The target is a CBM-cenC domain-containing protein from Hymenobacter: MKPLSLFAAVAFVTTLGSCSKDSSANLPEGTVTYNNFENVQGWGGANEPSVTTERAHSGKYSVITKPELDFGYTYVNTLGQMTGGKPKKITVSGWAWVPDKDANAALVVDIKHSPANGSQVFYGLLEMGRNVKKFGDWQEVNKTFDLPDSIASGNLCKVYMWRGSSPRPVYLDDVSIKIEK
The starting binder, a 67-residue minibinder: MSEEEKKMKEIIELILKYKKKGDDFTYKFLEPNQDGNPVFMIYTKNGDSEAFELDELEKEKLKKLLK

In silico complex, binder last:
């Protein structure tokens, strides 16, 4: 004999809690990688200078760029290792903390011919200061890029945070890369 | 056609496309990226943007063209 109200109460609590740190299980279809910077596998190493505890959207850590640190943690992989088929689109997303309109750092999508040949195949930017709805608060940002027909499985894809000319610190957390065929 | 020539043709065609539509656009040359290369941005009034990684020769050619 099981009261229906107990089951409903448990489901309600777990539903509210599902928006917490365990977001990898709820990622959109086609997600290649997700990085909350608590586990930096595939994004360099645990001692990357841009990893900070100053603020975070989730957990303890996020990635920072600032005047003395132009680049954030870089995801690097060939397209063939990222996906099994020829992609048409790549979507990058994350949570950005941008202090004001002048602090316009970017998330870069850079696709080169190969690890040995740096000729450009694709280059795109998600400008965080142009995409947040509110400054001084964590805001979700995303951008979808249409990839050229000339991409190939051996192409080297890099996704990284770039300060550009921002005069103040900008933070990024919970970065995800999604491929659409 | 060389890869440099294809990129420059693409940028020029995009600028002409926006001018033909009567769209206002702005542009910006950004600081060097992670590879030390200049980046060229085109912005439309609708908030769309496109980025192009350049070398220094391409940057100088675009500066002359856009004068």
């Amino acid at each position: 004999m099981k009261p229906l109200s107990l089951f409903a109460a448990v489901a309600f609590v777990t539903t509210l809690g599902s928006c917490s740190k365990d977001s990898s299980a709820n990622l959109p279809e086609g997600t290649v990688t997700y990085n909350n910077f608590e586990n930096v596998q595939g994004w360099g190493g645990a001692n990357e200078p841009s990893v900070t505890t100053e603020r975070a959207h989730s957990g303890k850590y996020s990635v920072i760029t600032k005047p003395e640190l132009d680049f954030g943690y870089t995801y690097v992989n060939t397209l063939g290792q990222m996906t099994g088929g020829k992609p048409k689109k790549i979507t990058v997303s994350g949570w950005a903390w941008v202090p004001d309109k002048d602090a316009n750092a970017a998330l870069v999508v850079d696709i080169k011919h190969s690890p040995a040949n740096g000729s450009q195949v694709f280059y795109g930017l998600l400008e965080m200061g142009r995409n947040v709805k509110k400054f001084g608060d964590w805001q979700e940002v995303n951008k979808t890029f249409d990839l050229p027909d000339s991409i190939a499985s051996g192409n080297l894809c890099k996704v990284y945070m770039w300060r550009g000319s921002s005069p103040r610190p900008v933070y990024l957390d919970d970065v995800s890369i999604k491929i659409e065929k | 056609m060389s890869e440099e020539e294809k990129k420059m043709k693409e940028i020029i065609e995009l600028i002409l496309k926006y001018k033909k539509k009567g769209d206002d656009f702005t542009y910006k040359f950004l600081e060097p990226n992670q590879d030390g290369n200049p980046v060229f941005m085109i912005y439309t009034k609708n908030g769309d943007s496109e980025a192009f990684e350049l070398d220094e020769l391409e940057k100088e050619k675009l500066k002359k063209l856009l004068k």
All structures and effects described here are computed from models and their interface scores; none has been measured in an experiment.

The first step makes the mutation D35Q in a binder loop. It is predicted to be deleterious. In the parent sequence, D35 forms salt bridges with the target's K112 and K158, although it also sits near the like-charged D110. With glutamine, the model no longer places this residue confidently, so its new contacts cannot be read. A likely reason for the loss is that glutamine, being neutral, cannot form a salt bridge with either lysine. The parent sequence stays as it is.

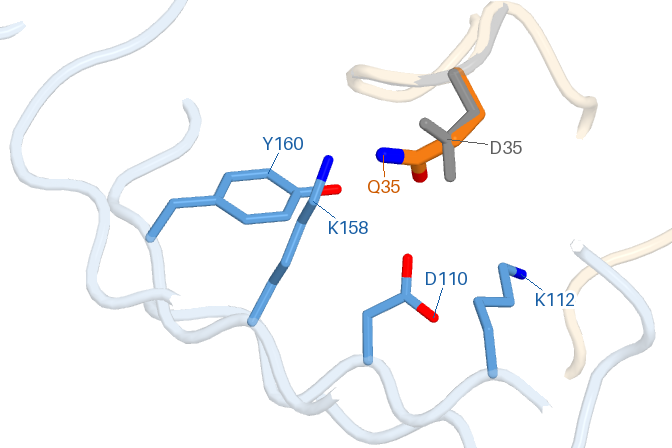
Close-up of D35Q, with the old side chain in gray, the new one in orange and the target's D110, K112, K158 and Y160 in blue. The close-ups each come from a single predicted structure, whose polar contacts are dashed; the text goes by what most predictions agree on, which may be fewer bonds.

The next step combines two mutations on the binder's second strand, M41I and Y43R. The pair is predicted to bind far more tightly. Before the change, M41 packs against the target's L125 and E127, while Y43 hydrogen-bonds to E127 and packs against it and R130. Afterwards I41 keeps only the E127 contact, and R43 forms a salt bridge with E127 while lying against R130, despite the like charge. The backbones of P32 and T44 also gain hydrogen bonds, to W162 and R130. The new charge pairing may contribute, but the two mutations are not separated here. Both are carried forward in the new parent sequence.

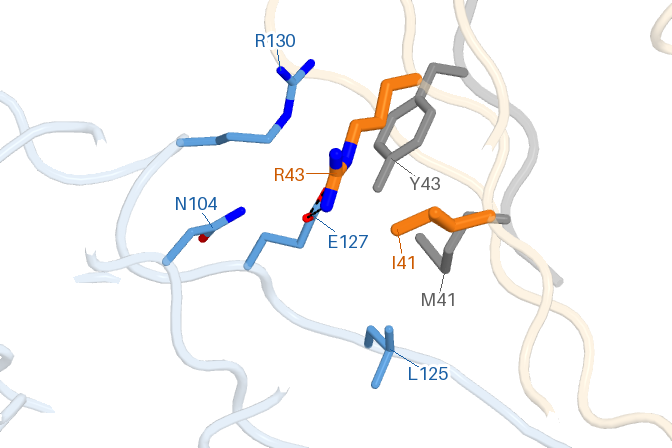
Close-up of M41I and Y43R, with the target's N104, L125, E127 and R130.

T44L, on the same strand, comes next and is predicted to be neutral. T44 touches the target through a backbone hydrogen bond to R130, and L44 makes the same bond. Because the side chain takes no part in that contact, swapping it plausibly changes little. The parent sequence keeps T44.

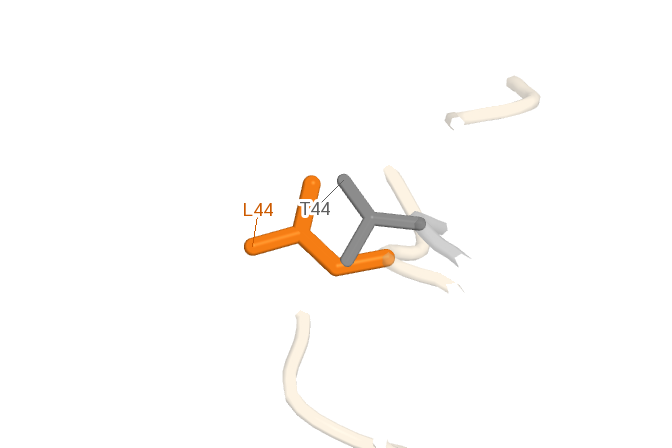
Close-up of T44L, with no target residue near enough to be drawn.

The following step is N33M, in the loop after the first strand. This mutation is predicted to be strongly deleterious. N33 hydrogen-bonds to the target's Y123 and packs against W162, whereas M33 has no reliably modelled position. Methionine is larger and has no comparable polar group, so it probably cannot replace both contacts. N33 is retained.

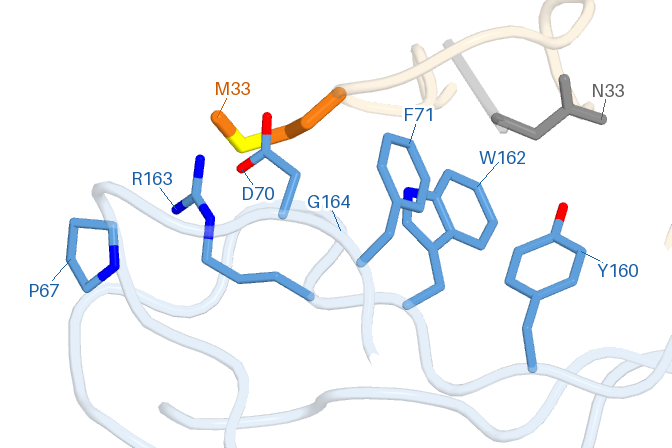
Close-up of N33M, with the variant laid onto the earlier design's pose, near the target's F71, Y160, W162 and G164.

D35P returns to the loop aspartate, and the variant is predicted to bind far more weakly. The salt bridges to K112 and K158 disappear, and P35 makes no lasting contact with the target. Nearby, N33 turns to new partners, packing on D70 and bonding to the backbone of G164, but E31 loses its packing on G164 and S165, and P32 loses its backbone bond to W162. Proline carries no charge to offer the lysines, which probably accounts for part of the loss. The parent sequence is unchanged.

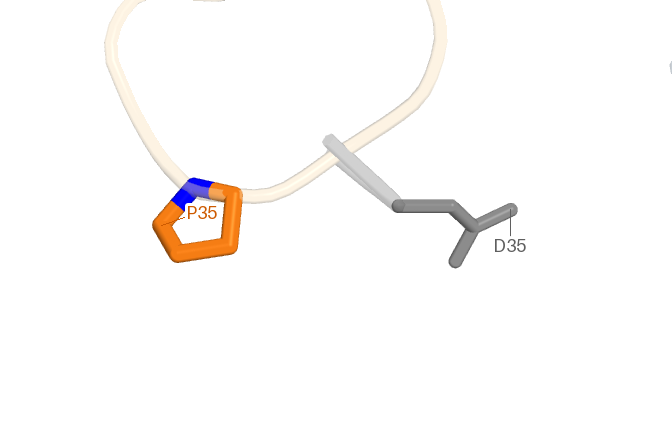
Close-up of D35P, with the old binder laid onto the new pose and no target residue near enough to be drawn.

In R43K, one positive side chain replaces another on the second strand. The prediction is strongly deleterious. K43 still forms the salt bridge with the target's E127, but the packing against R130 is gone. Charge alone therefore seems insufficient here; arginine's larger, flatter end group may be what makes the additional contact possible. R43 stays.

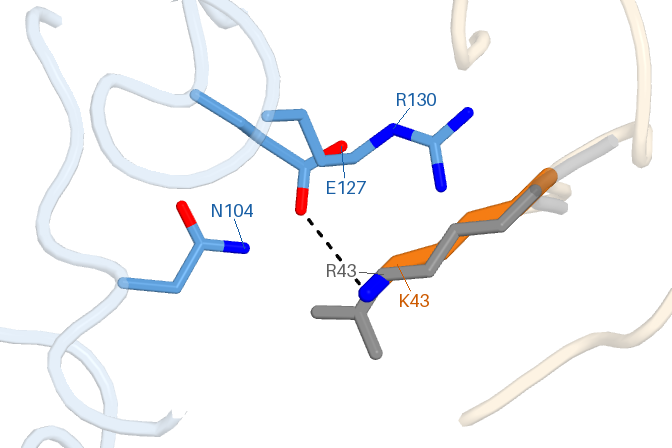
Close-up of R43K, with the target's N104, E127 and R130.

The next step, N33Y, puts an aromatic ring in the loop. It is predicted to bind far more weakly than the parent sequence. N33 again starts with its hydrogen bond to Y123 and its packing on W162, and the model gives Y33 no dependable position. Tyrosine has a polar group and could in principle stack on aromatic neighbors, so its bulk is the more likely problem. N33 remains in place.

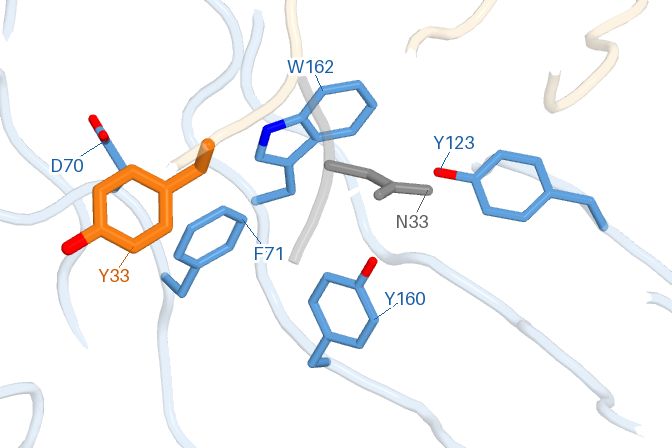
Close-up of N33Y, with the variant laid onto the earlier design's pose, near the target's D70, F71, Y123, Y160 and W162.

E53A trims a charged side chain on the third strand, with an effect predicted to be about neutral. E53 forms a salt bridge with the target's K112 and packs on Y123, but it also lies near the like-charged D110. A53 gives up the charge pairing, keeps Y123 and adds a contact with Q120. Elsewhere, N33 trades its W162 packing and Y123 hydrogen bond for packing on Y123, and P32 loses its bond to W162. Losing an attraction and a repulsion together may roughly balance. The parent sequence keeps E53.

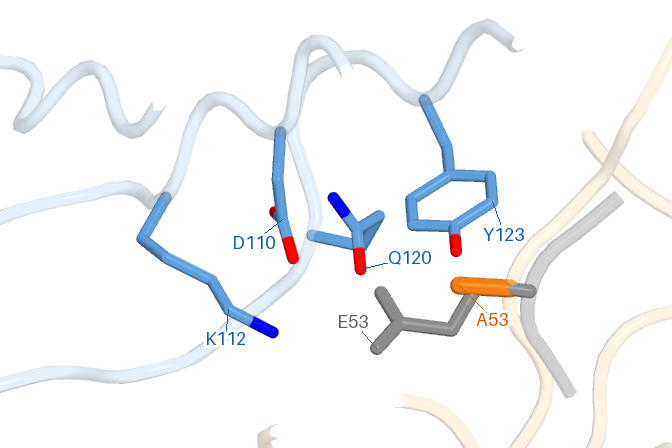
Close-up of E53A, with the target's D110, K112, Q120 and Y123.

A51G, also on the third strand, is predicted to be deleterious. A51 packs against the target's Y123 and L125, and G51 only grazes them. I41 gains packing on L125 and S49 on E127, yet the prediction still falls. Glycine has no side chain to fill the space, which probably explains the weaker contact. A51 is kept.

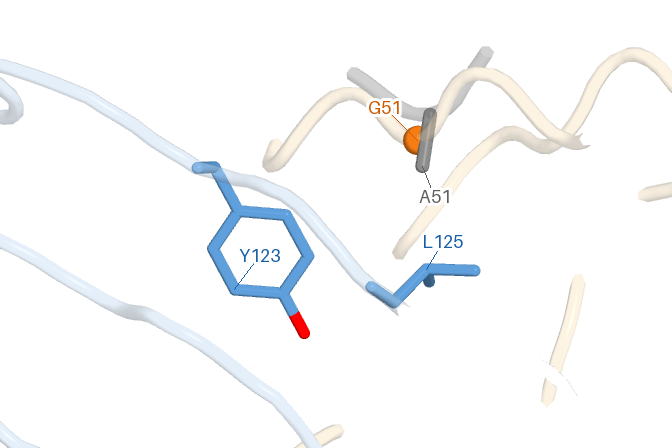
Close-up of A51G, with the target's Y123 and L125.

The next step pairs D48E, in a loop, with A51V on the third strand. Together they are predicted to bind more weakly. V51 packs on Y123 and L125 as alanine does and also reaches G124, while residue 48 has only a marginal contact with R130 before and after. The backbone of S49 loses its hydrogen bond to K143. The larger valine may disturb the fit, but D48E could share the blame. Neither mutation is adopted.

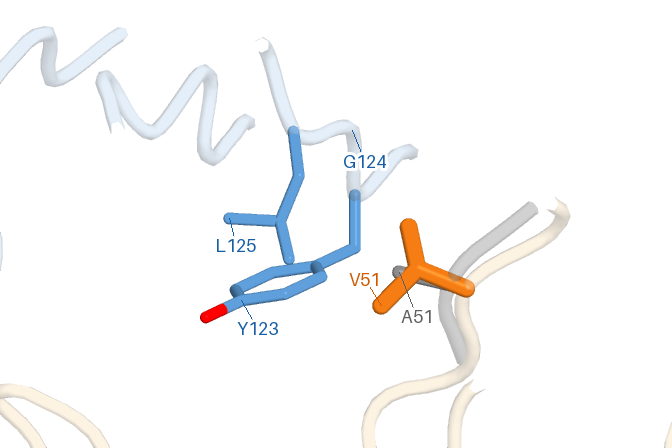
Close-up of A51V, from the step that also carries D48E, with the target's Y123, G124 and L125.

E31D and D35L are then made together, and the pair is predicted to be strongly deleterious. E31, on the first strand, packs on the target's G164 and S165, and D35 holds its salt bridges to K112 and K158. Neither replacement is placed with confidence. Leucine cannot pair with the lysines, a likely contributor, although the share due to E31D is unknown. The parent sequence stands.

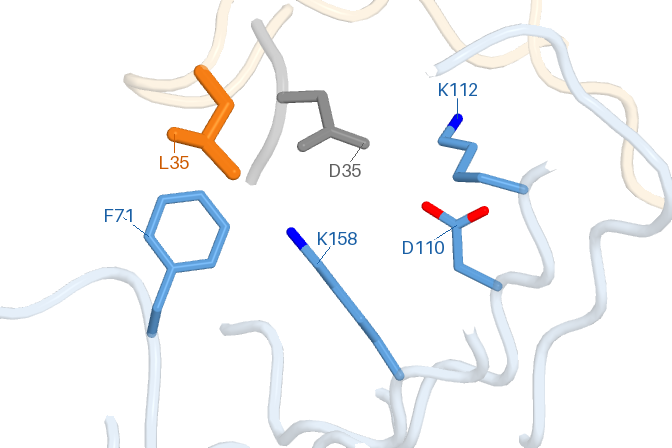
Close-up of D35L, from the step that also carries E31D, laid onto the earlier design's pose near the target's F71, D110, K112 and K158.

Another double step joins N33Y with D48N, both in loops. Its predicted binding is far weaker. The contacts of N33 with Y123 and W162 and the faint touch of D48 on R130 have no trustworthy counterparts in the variant. N33Y alone is already predicted to be strongly deleterious, so D48N at least does not rescue it. The parent sequence does not change.

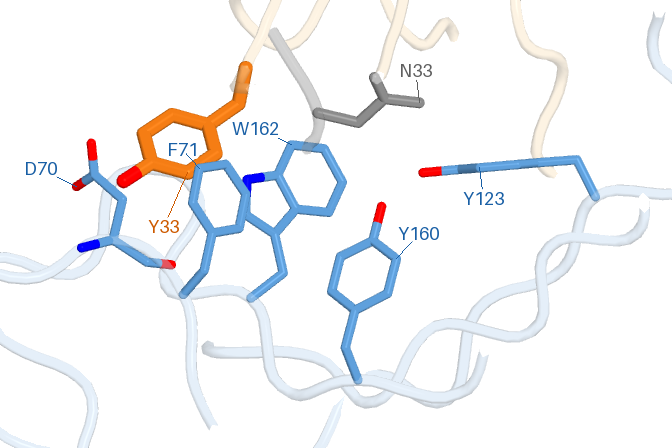
Close-up of N33Y, from the step that also carries D48N, laid onto the earlier design's pose near the target's D70, F71, Y123, Y160 and W162.

P32R changes the loop residue just before N33. It is predicted to be beneficial. P32 offers a backbone hydrogen bond to the target's W162, and R32 makes only slight contact with F71 and W162. Other contacts shift: K28 gains a salt bridge with E127, L30 packs on G164 and I41 on L125, while E31 loses G164 and S165 and Q34 loses a backbone bond to Y160. The direct contacts of R32 do not explain the gain; the rearrangement around it might. P32R joins the parent sequence.

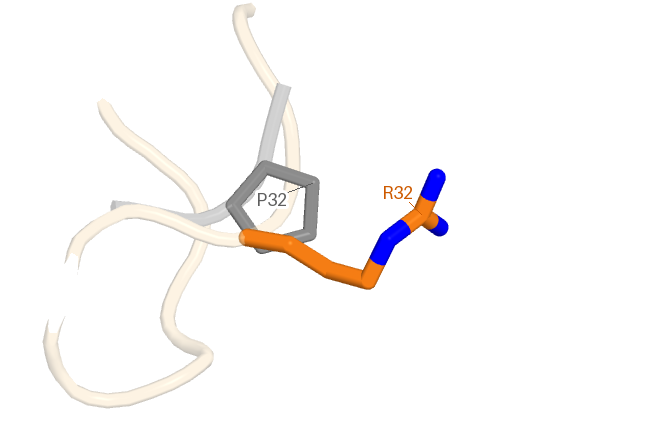
Close-up of P32R, with no target residue near enough to be drawn.

E31D and D35I are next tried together, with a strongly deleterious prediction. In the current parent sequence, D35 forms a salt bridge with K112, and I35 merely brushes that lysine. Residue 31 touches W162 only lightly in either form. K28 exchanges its salt bridge to E127 for a hydrogen bond to S165, E53 gains a hydrogen bond to Q120, and D48 loses its packing on K143. The lost charge pairing at position 35 is a plausible cause, though the two mutations remain unseparated. D35 and E31 both stay.

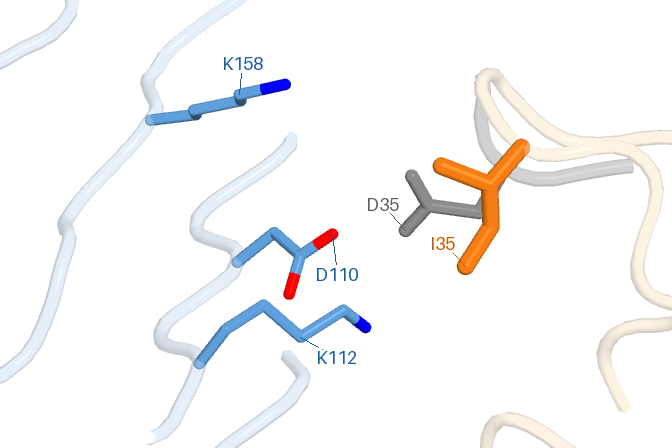
Close-up of D35I, from the step that also carries E31D, with the target's D110, K112 and K158.

N33G removes the side chain at position 33 and is predicted to bind more weakly. N33 now packs on the target's W162, while G33 makes only slight contact with W162 and F71. The missing side chain probably leaves too little surface for packing. The parent sequence retains N33.

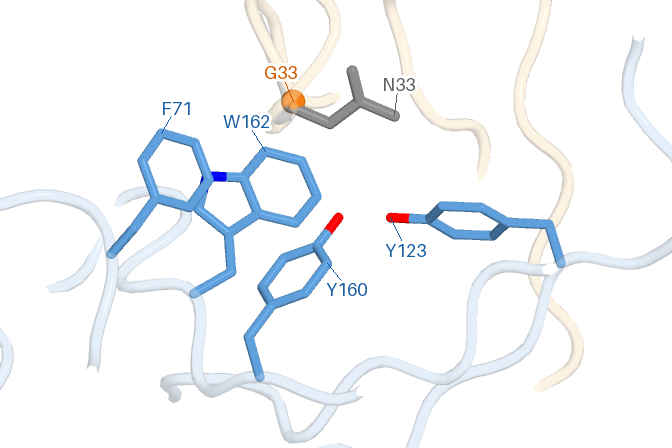
Close-up of N33G, with the target's F71, Y123, Y160 and W162.

E53R reverses the charge on the third strand, and the mutation is predicted to be deleterious. The salt bridge to K112 is lost. R53 still packs on Y123 and adds packing and a hydrogen bond to Q120, but K28 loses its salt bridge to E127, and L30 and I41 lose their packing on G164 and L125. A positive side chain near K112 is probably unfavorable. E53 is kept.

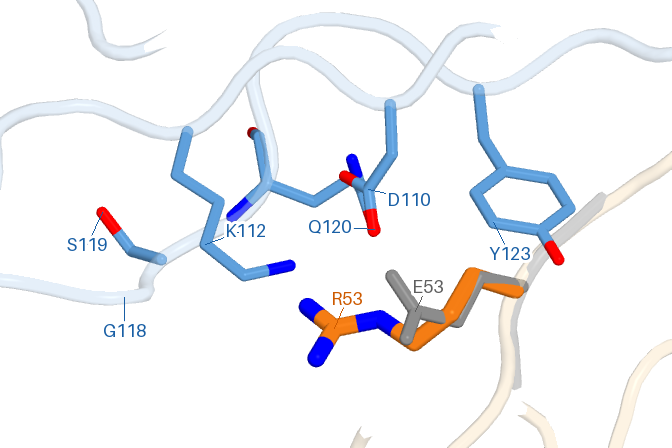
Close-up of E53R, with the target's D110, K112, Q120 and Y123.

The best design overall is the parent sequence carrying M41I, Y43R and P32R, predicted to bind far more tightly than the starting binder: MSEEEKKMKEIIELILKYKKKGDDFTYKFLERNQDGNPVFIIRTKNGDSEAFELDELEKEKLKKLLK

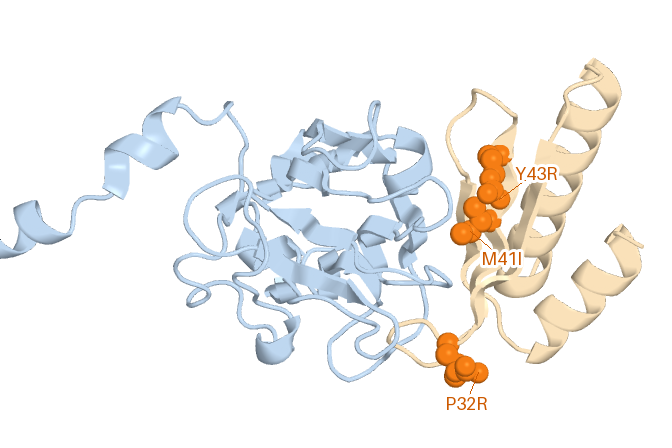
The whole final complex, with the target in pale blue, the binder in pale orange and the side chains that differ from the start as orange spheres.

For this target, the predictions favor a negative side chain at position 35, facing K112: glutamine and proline both fare worse, as do leucine and isoleucine, though those two were each tested alongside E31D. Position 33 favors asparagine, next to W162; methionine and tyrosine appear too bulky, and glycine too small. At position 43, arginine suits E127 and R130 better than lysine does, while its advantage over tyrosine was seen only together with M41I. Position 51 favors a small side chain against Y123 and L125: glycine gives too little, and valine may give too much, though it was tested only with D48E. Position 53 tolerates glutamate or alanine beside K112, but not arginine. Position 44 works through its backbone and accepts threonine or leucine. Arginine at position 32 is favored for reasons the contacts leave unclear. The main things to avoid are losing the negative charge at 35, adding bulk at 33 and placing a positive charge at 53.